The target is a bacteriophage protein from Burkholderiaceae: MNVVEIKSCESQTTLSLSLYSGDEDEVRFLATISGAPFTGEILASTYVSGPPTALFDAMAASWTGWSGPKCWHAIDGELPLTATTTSLGKVTLIVEMRAASGDYTDTATATLKLEAGSLDRIADDVRSLFSA

The starting binder is an antibody Fv: VH: QVQLVQSGAEVKKPGASVKVSCKASGYTFTDYAMHWVRQAPGQGLEWMGYINPKYGLTKYAQNFQDRVTMTRDTSISTAYMELSRLRSDDTAVYYCARAETPYDPGYLAYWGQGTTVTVSS VL: DIVMSQSPSSLSASVGDRVTITCKSSQSYGGLIALNKFLAWYQQKPGKSPKLLIYWVSYLESGVPDRFSGSGSGTDFTLTISSLQPEDFATYYCQQGFVTSTFGQGTKLEIK

Modelled complex:
């Protein structure tokens, strides 16, 4: 399976990650938001930033909660991912999509709610996608 | 706990290069980006760029893109910043600072003690 | 690139005063919740490295006294010291940290 689906536990909103291309320094991947009032997708890069694996691993390691945001974004900011906790047992994942350059006024945003108990599985799935 | 210890002060002539080191301890060196920030006498803070020490890849501030090289040696947990073609207005204190995430600028909780570089003829 | 402008450039105040320093970005992050959160405040005393006070607009770094607070959204951000203490006389910098890093020019806080 070359696609990871991360589904909100409180809506139909789904973040899908899939590999697009890669070499020794960089993996390019598609991020797709679906199941919301709109669909959106963007091509993102792991160049310098590494894969988003690091974010999901950090979330899983801190499954009881954390202060402030945990973040990942591609080097040029086309796919900001931000995770916060608002109560024990829930994580809010904010997915933002934007052009890699220019101003920042044209964007798409979706919010997923994740159960703390699912963070290990999600991290394993993301790690497996970017390890292939 | 987390410590960043920088190399000593340097005096250079215009046109030379300088290489400042920043030895990290108290954490897994490859898990956090290392930033370089400088401060000219009586001036504010100026961000120069960062290195992701896991991959050795960098992002530089546009002003420094053609003169700065950031590297690291993971075997001794040390980051380096080299600035070439020095000018008198490169006289500054140079800081290394660690981000709180593996890969983005974010905010900088841990700073080295600073390295004074003086460029004079 | 984003430009961060601080106001005032310098300010004189007495121990016990309420002090407010502002920081304005050249670009709005709009409705992007995560992007608005990459704003921090630093304190620097002469001859010392900067010290992180506040991150993510309003969160206090460990060990920072609760007389310091941060607020703001959009392009406008504020650092407040509710009751100034002798050790608070320093230069203060705001910083945005999304994608790149940009510092404000600094605000020097002096004893009156």
């Amino acid at each position: 399976m070359n696609v990871v689906e991360i589904k909100s536990c409180e809506s139909q909103t789904t973040l899908s990650l899939s590999l697009y291309s890669g070499d020794e320094d960089e993996v390019r991947f598609l991020a797709t938001i679906s199941g919301a009032p709109f669909t959106g997708e963007i091509l993102a890069s792991t160049y310098v930033s590494g894969p988003p694996t690091a974010l999901f691993d950090a979330m899983a390691a801190s499954w009881t909660g954390w202060s402030g945001p945990k973040c990942w974004h591609a080097i040029d900011g086309e796919l900001p991912l931000t995770a916060t906790t608002t109560s024990l047992g829930k994580v809010t994942l904010i997915v933002e999509m934007r052009a890699a350059s220019g101003d920042y006024t044209d964007t798409a945003t979706a919010t997923l709610k994740l159960e703390a108990g699912s963070l290990d599985r999600i991290a394993d799935d993301v790690r497996s996608l970017f390890s292939a | 706990q987390v410590q960043l210890v920088q190399s000593g002060a340097e005096v250079k002539k215009p046109g030379a290069s300088v290489k400042v080191s920043c030895k990290a301890s108290g954490y897994t060196f490859t898990d956090y980006a290392m930033h370089w920030v400088r401060q000219a006498p009586g001036q504010g803070l100026e961000w120069m760029g960062y290195i992701n020490p896991k991959y050795g890849l960098t992002k530089y501030a546009q002003n420094f893109q053609d003169r700065v090289t950031m590297t690291r040696d993971t075997s001794i947990s040390t980051a380096y910043m080299e600035l070439s073609r020095l000018r008198s207005d490169d006289t500054a204190v140079y800081y290394c600072a660690r981000a709180e995430t593996p890969y983005d600028p974010g905010y900088l909780a841990y700073w080295g003690q600073g390295t004074t570089v003086t460029v004079s003829s | 690139d984003i430009v961060m402008s601080q106001s005032p450039s310098s300010l004189s105040a007495s121990v016990g005063d309420r002090v407010t320093i502002t920081c304005k970005s050249s670009q709005s992050y709009g409705g992007l919740i995560a992007l608005n959160k990459f704003l921090a405040w630093y304190q620097q005393k002469p001859g010392k490295s900067p010290k992180l006070l506040i991150y993510w607009v309003s969160y206090l770094e460990s060990g920072v006294p609760d007389r310091f607070s941060g607020s703001g959204s959009g392009t406008d951000f504020t650092l407040t010291i509710s009751s100034l203490q002798p050790e608070d006389f320093a230069t203060y910098y705001c910083q945005q940290g999304f994608v790149t890093s940009t510092f404000g020019q600094g605000t020097k806080l002096e004893i009156k």

The site spans loops and strands. The heavy chain covers the target's Y47–G50 loop and reaches helical A54, while the light chain lies across target P69, P80 and I94. Both meet the target stretch from C71 to D76. Numbering is sequential along each chain. All structures and outcomes here are computed rather than measured, and real binding may differ.

## Step 1: heavy L57→I

Heavy L57→I is predicted to make the Fv a far looser binder than the starting sequence. In CDR-H2, leucine rests against target Y47 and V48; with isoleucine, the binder cannot be reliably placed. The two side chains are isomers, so shape appears to matter beyond hydrophobicity.

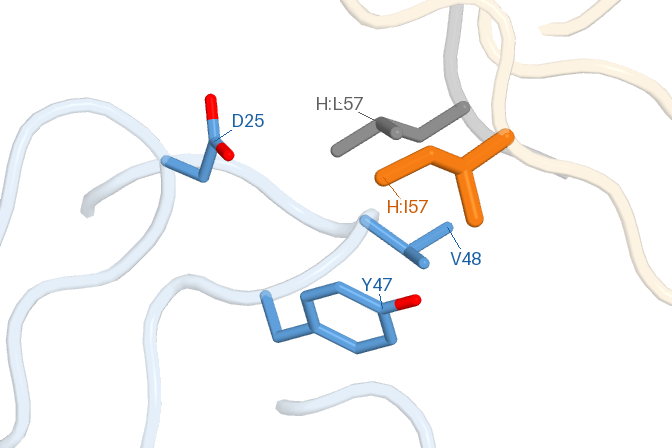
Heavy L57→I beside target D25, Y47 and V48, with the old side chain gray, the new one orange and target residues blue. In every panel, a dashed line is a polar contact in that particular model; the text follows the consensus of the predictions, so the two can differ.

## Step 2: heavy P105→S

The heavy P105→S variant is expected to bind about as strongly as the parent sequence. This CDR-H3 proline only grazes target H73, and serine finds no lasting partner, suggesting that the ring contributes little. Proline stays.

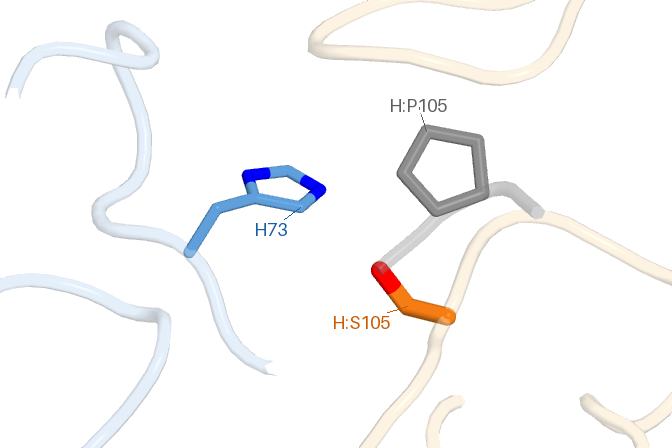
Heavy P105→S beside target H73.

## Step 3: light F98→R

Predicted affinity for the light F98→R variant drops sharply. The CDR-L3 phenylalanine nestles among target H73, G77, P80 and R98, whereas arginine leaves the binding arrangement uncertain. Losing the ring and bringing positive charge near the target's own arginine may both contribute.

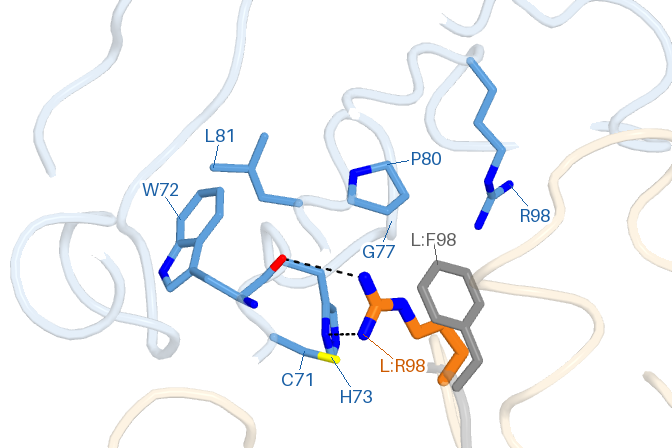
Light F98→R among target H73, G77, P80 and R98.

## Step 4: light Y29→G

Light Y29→G is predicted to make a tighter binder, and this variant becomes the parent sequence. The CDR-L1 tyrosine has no stable target contact, and glycine merely brushes target Y104. Elsewhere, heavy Y103 gains a hydrogen bond to target K70, heavy L57 meets target D25, and light L32 meets target Y104, while heavy-chain contacts with target G50, I75 and C71 lapse. The benefit seems indirect, perhaps because glycine lets the loop settle differently.

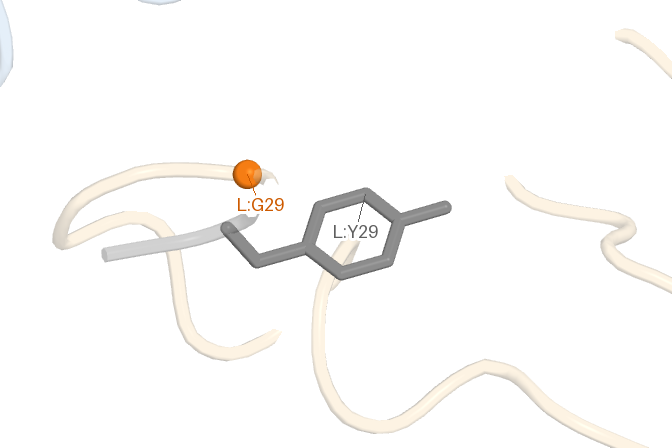
Light Y29→G, with no target residue near enough to draw.

## Step 5: light A34→N

The light A34→N variant is expected to bind less strongly. Alanine in CDR-L1 fits against target P80 and forms a backbone hydrogen bond with target E96. Asparagine keeps neither, and light L32 and L35 lose touch with target Y104. The larger, polar side chain probably keeps the loop from seating closely.

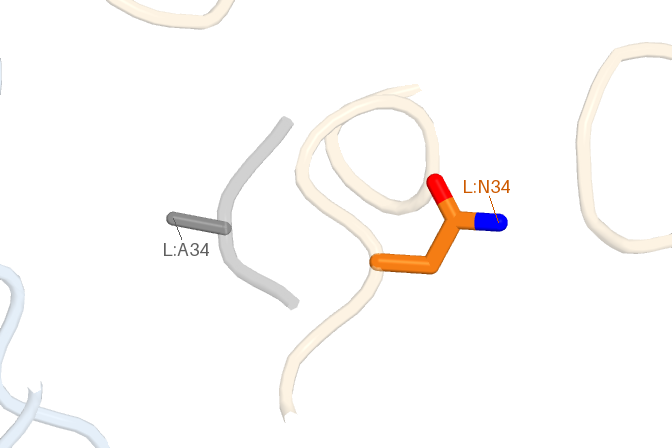
Light A34→N, with the old binder laid onto the new pose and no target residue near enough to draw.

## Step 6: heavy T58→A

Predicted affinity for the heavy T58→A variant goes up, and the substitution joins light Y29→G in the parent sequence. Both residues only skim target V48, but heavy Y55 and K59 regain their packing against target G50 and I75, respectively. Removing a β-branched side chain may help CDR-H2 position these neighbours.

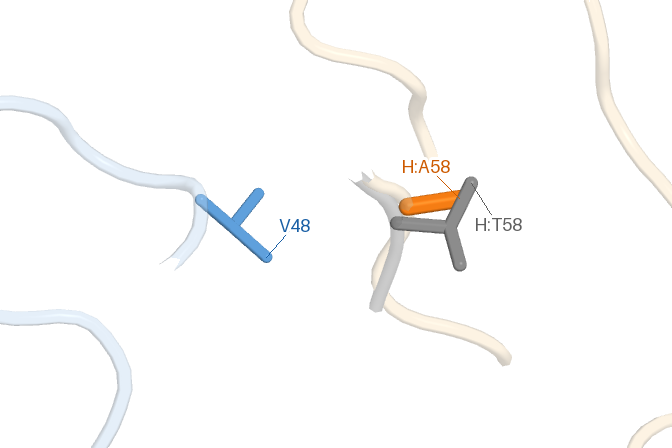
Heavy T58→A beside target V48.

## Step 7: light L32→F

Light L32→F leaves the modelled binding neither tighter nor looser. Leucine lies against target E96, R98 and T107; phenylalanine keeps these and adds target P80 and Y104. The wider contact brings no evident advantage, so leucine may already supply enough nonpolar surface. It is retained.

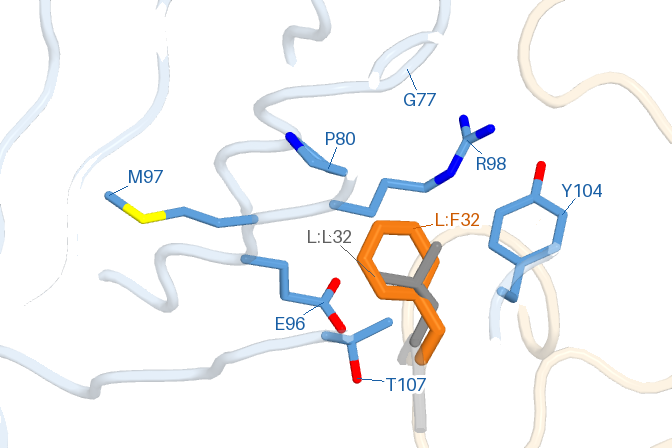
Light L32→F among target P80, E96, R98, Y104 and T107.

## Step 8: heavy Y50→V

The heavy Y50→V variant is expected to bind less strongly. The CDR-H2 tyrosine presses against target V48, whereas the shorter valine scarcely reaches target V48 and I75. Heavy Y55 also loses target G50. New contacts from heavy P105 and light F38 to target H73 apparently cannot replace the ring's packing.

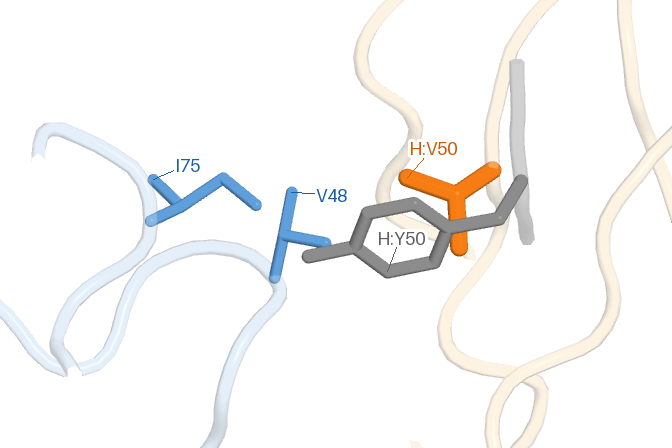
Heavy Y50→V beside target V48 and I75.

## Step 9: light G31→Q

Predicted affinity for the light G31→Q variant stays about the same. Glycine lightly touches target E96, T107 and T109, and glutamine the first two. This CDR-L1 position seems to have room for a side chain but little use for this one, and glycine remains.

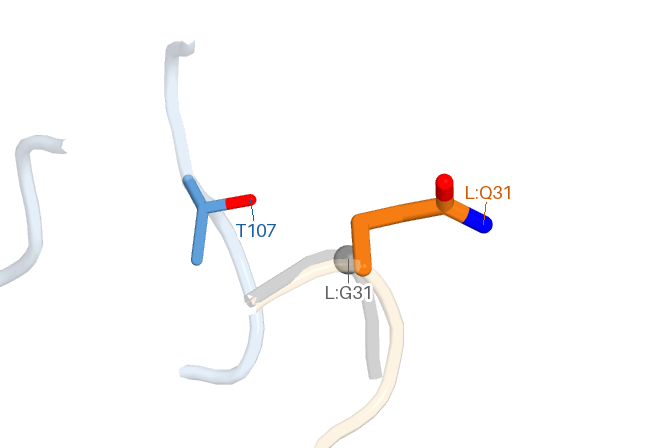
Light G31→Q beside target T107.

## Step 10: heavy P105→E

Heavy P105→E is predicted to make a looser binder. Glutamate keeps proline's faint contact with target H73 and adds another with target S49, which does not explain the decline. Since serine is tolerated, the cost may lie in accommodating a longer, charged side chain next to heavy D104.

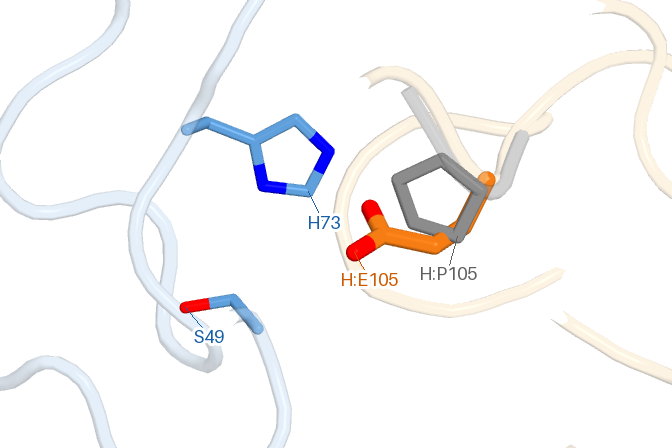
Heavy P105→E beside target S49 and H73.

## Step 11: heavy Y103→W

The heavy Y103→W variant is expected to bind less strongly. The CDR-H3 tyrosine lies against the target's helical A54, L55 and A58, and meets target K70 through both packing and a hydrogen bond. Tryptophan retains only A54. Its broader ring, lacking the hydroxyl, seems unable to satisfy both helix and strand.

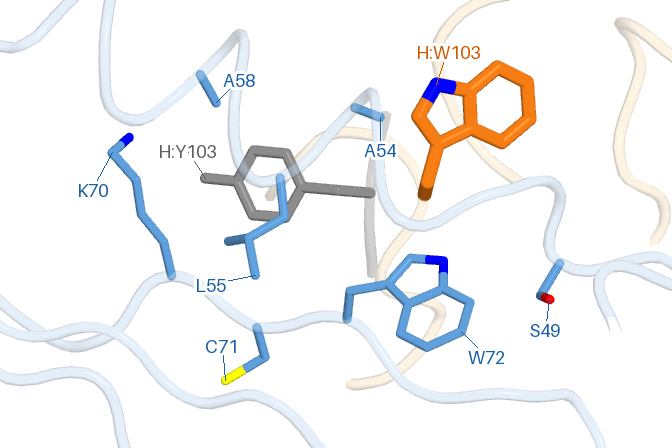
Heavy Y103→W among target A54, L55, A58 and K70.

## Step 12: light L32→K

Predicted affinity for the light L32→K variant goes down. Lysine gives up leucine's packing against target E96, R98 and T107, and forms no stable salt bridge with E96. Light I33 also loses its backbone hydrogen bond to that glutamate, and light A34 leaves target P80. With phenylalanine tolerated, the position appears to prefer a nonpolar side chain despite its charged surroundings.

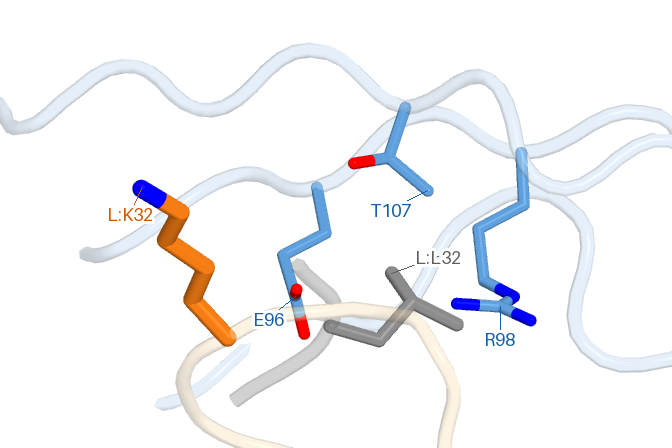
Light L32→K beside target E96, R98 and T107.

## Step 13: heavy L57→Y

Heavy L57→Y is predicted to make a far looser binder. Tyrosine preserves leucine's contacts with target D25, Y47 and V48 and even adds a hydrogen bond to D25, so the contacts do not explain the result. As with isoleucine, a strict preference for leucine's shape is plausible.

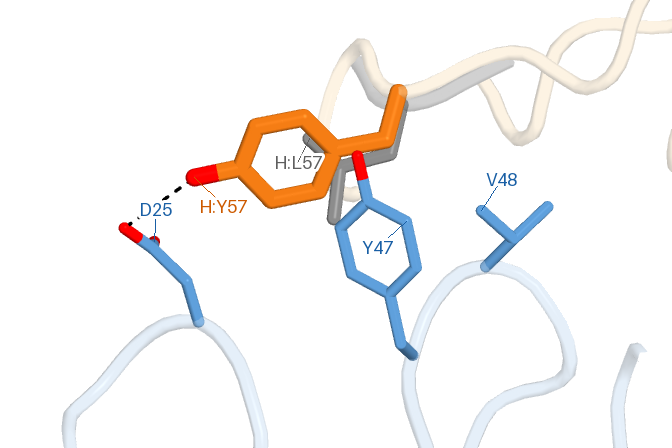
Heavy L57→Y beside target D25, Y47 and V48.

## Step 14: light Y59→K

The light Y59→K variant is expected to bind less strongly. The CDR-L2 tyrosine covers target G68 and P69, while lysine makes no persistent contact. A glycine–proline loop presumably suits a flat ring better than a flexible, charged chain.

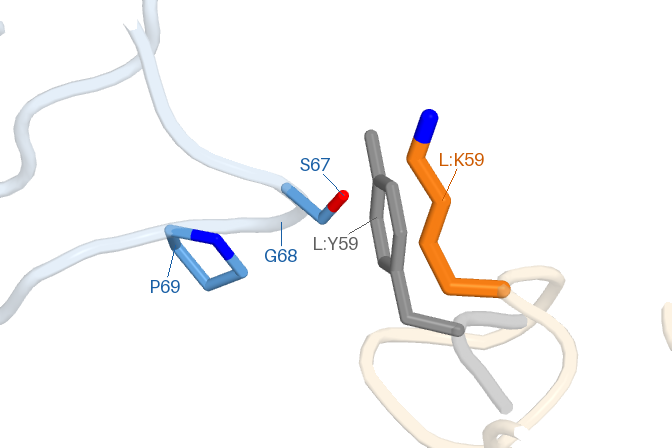
Light Y59→K beside target S67, G68 and P69.

## Step 15: heavy Y50→A

Predicted affinity for the heavy Y50→A variant falls steeply. Alanine loses tyrosine's hold on target V48, and heavy L57 parts from V48 too, although heavy P105 and light F38 again gain target H73. The decline from tyrosine through valine to alanine suggests that this position needs bulk and reach.

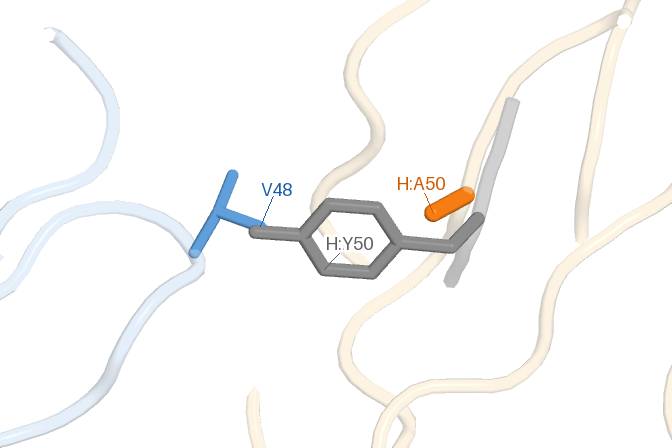
Heavy Y50→A beside target V48.

## The resulting design

The best design carries light Y29→G + heavy T58→A and is predicted to bind far better than the start, with a confidently modelled interface: VH: QVQLVQSGAEVKKPGASVKVSCKASGYTFTDYAMHWVRQAPGQGLEWMGYINPKYGLAKYAQNFQDRVTMTRDTSISTAYMELSRLRSDDTAVYYCARAETPYDPGYLAYWGQGTTVTVSS VL: DIVMSQSPSSLSASVGDRVTITCKSSQSGGGLIALNKFLAWYQQKPGKSPKLLIYWVSYLESGVPDRFSGSGSGTDFTLTISSLQPEDFATYYCQQGFVTSTFGQGTKLEIK

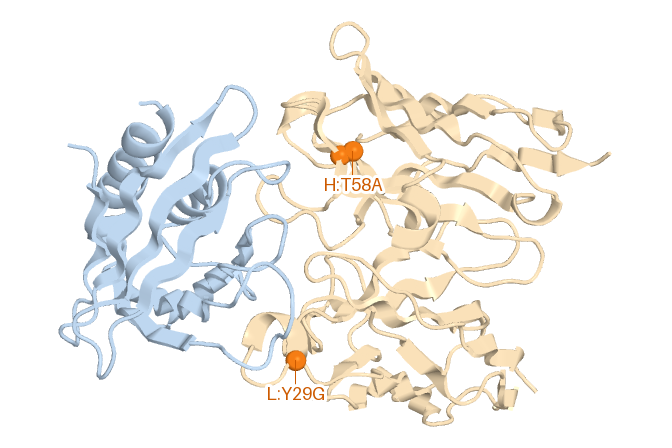
The whole final complex, with the target pale blue, the binder pale orange and side chains that differ from the start as orange spheres.

## What the target asks of a binder

On the heavy chain, the predictions favor a large aromatic at position 50 and leucine at 57 around target V48, with tyrosine at 103 linking the target helix to K70. Heavy N52 hydrogen-bonds to the target V48 backbone and heavy K59 forms a salt bridge with target D76, though neither is varied here.

On the light chain, they favor aromatic rings at 59 and 98, over target P69 and P80 respectively, a nonpolar side chain at 32, and a small one at 34, where CDR-L1 makes backbone hydrogen bonds with target E96. Glycine at light 29 and alanine at heavy 58 are also preferred, apparently for their effect on other contacts.

The changes to avoid are positive charge at light 32, 59 or 98, glutamate at heavy 105, shrinking heavy 50, reshaping heavy 57, and enlarging light 34 or heavy 103.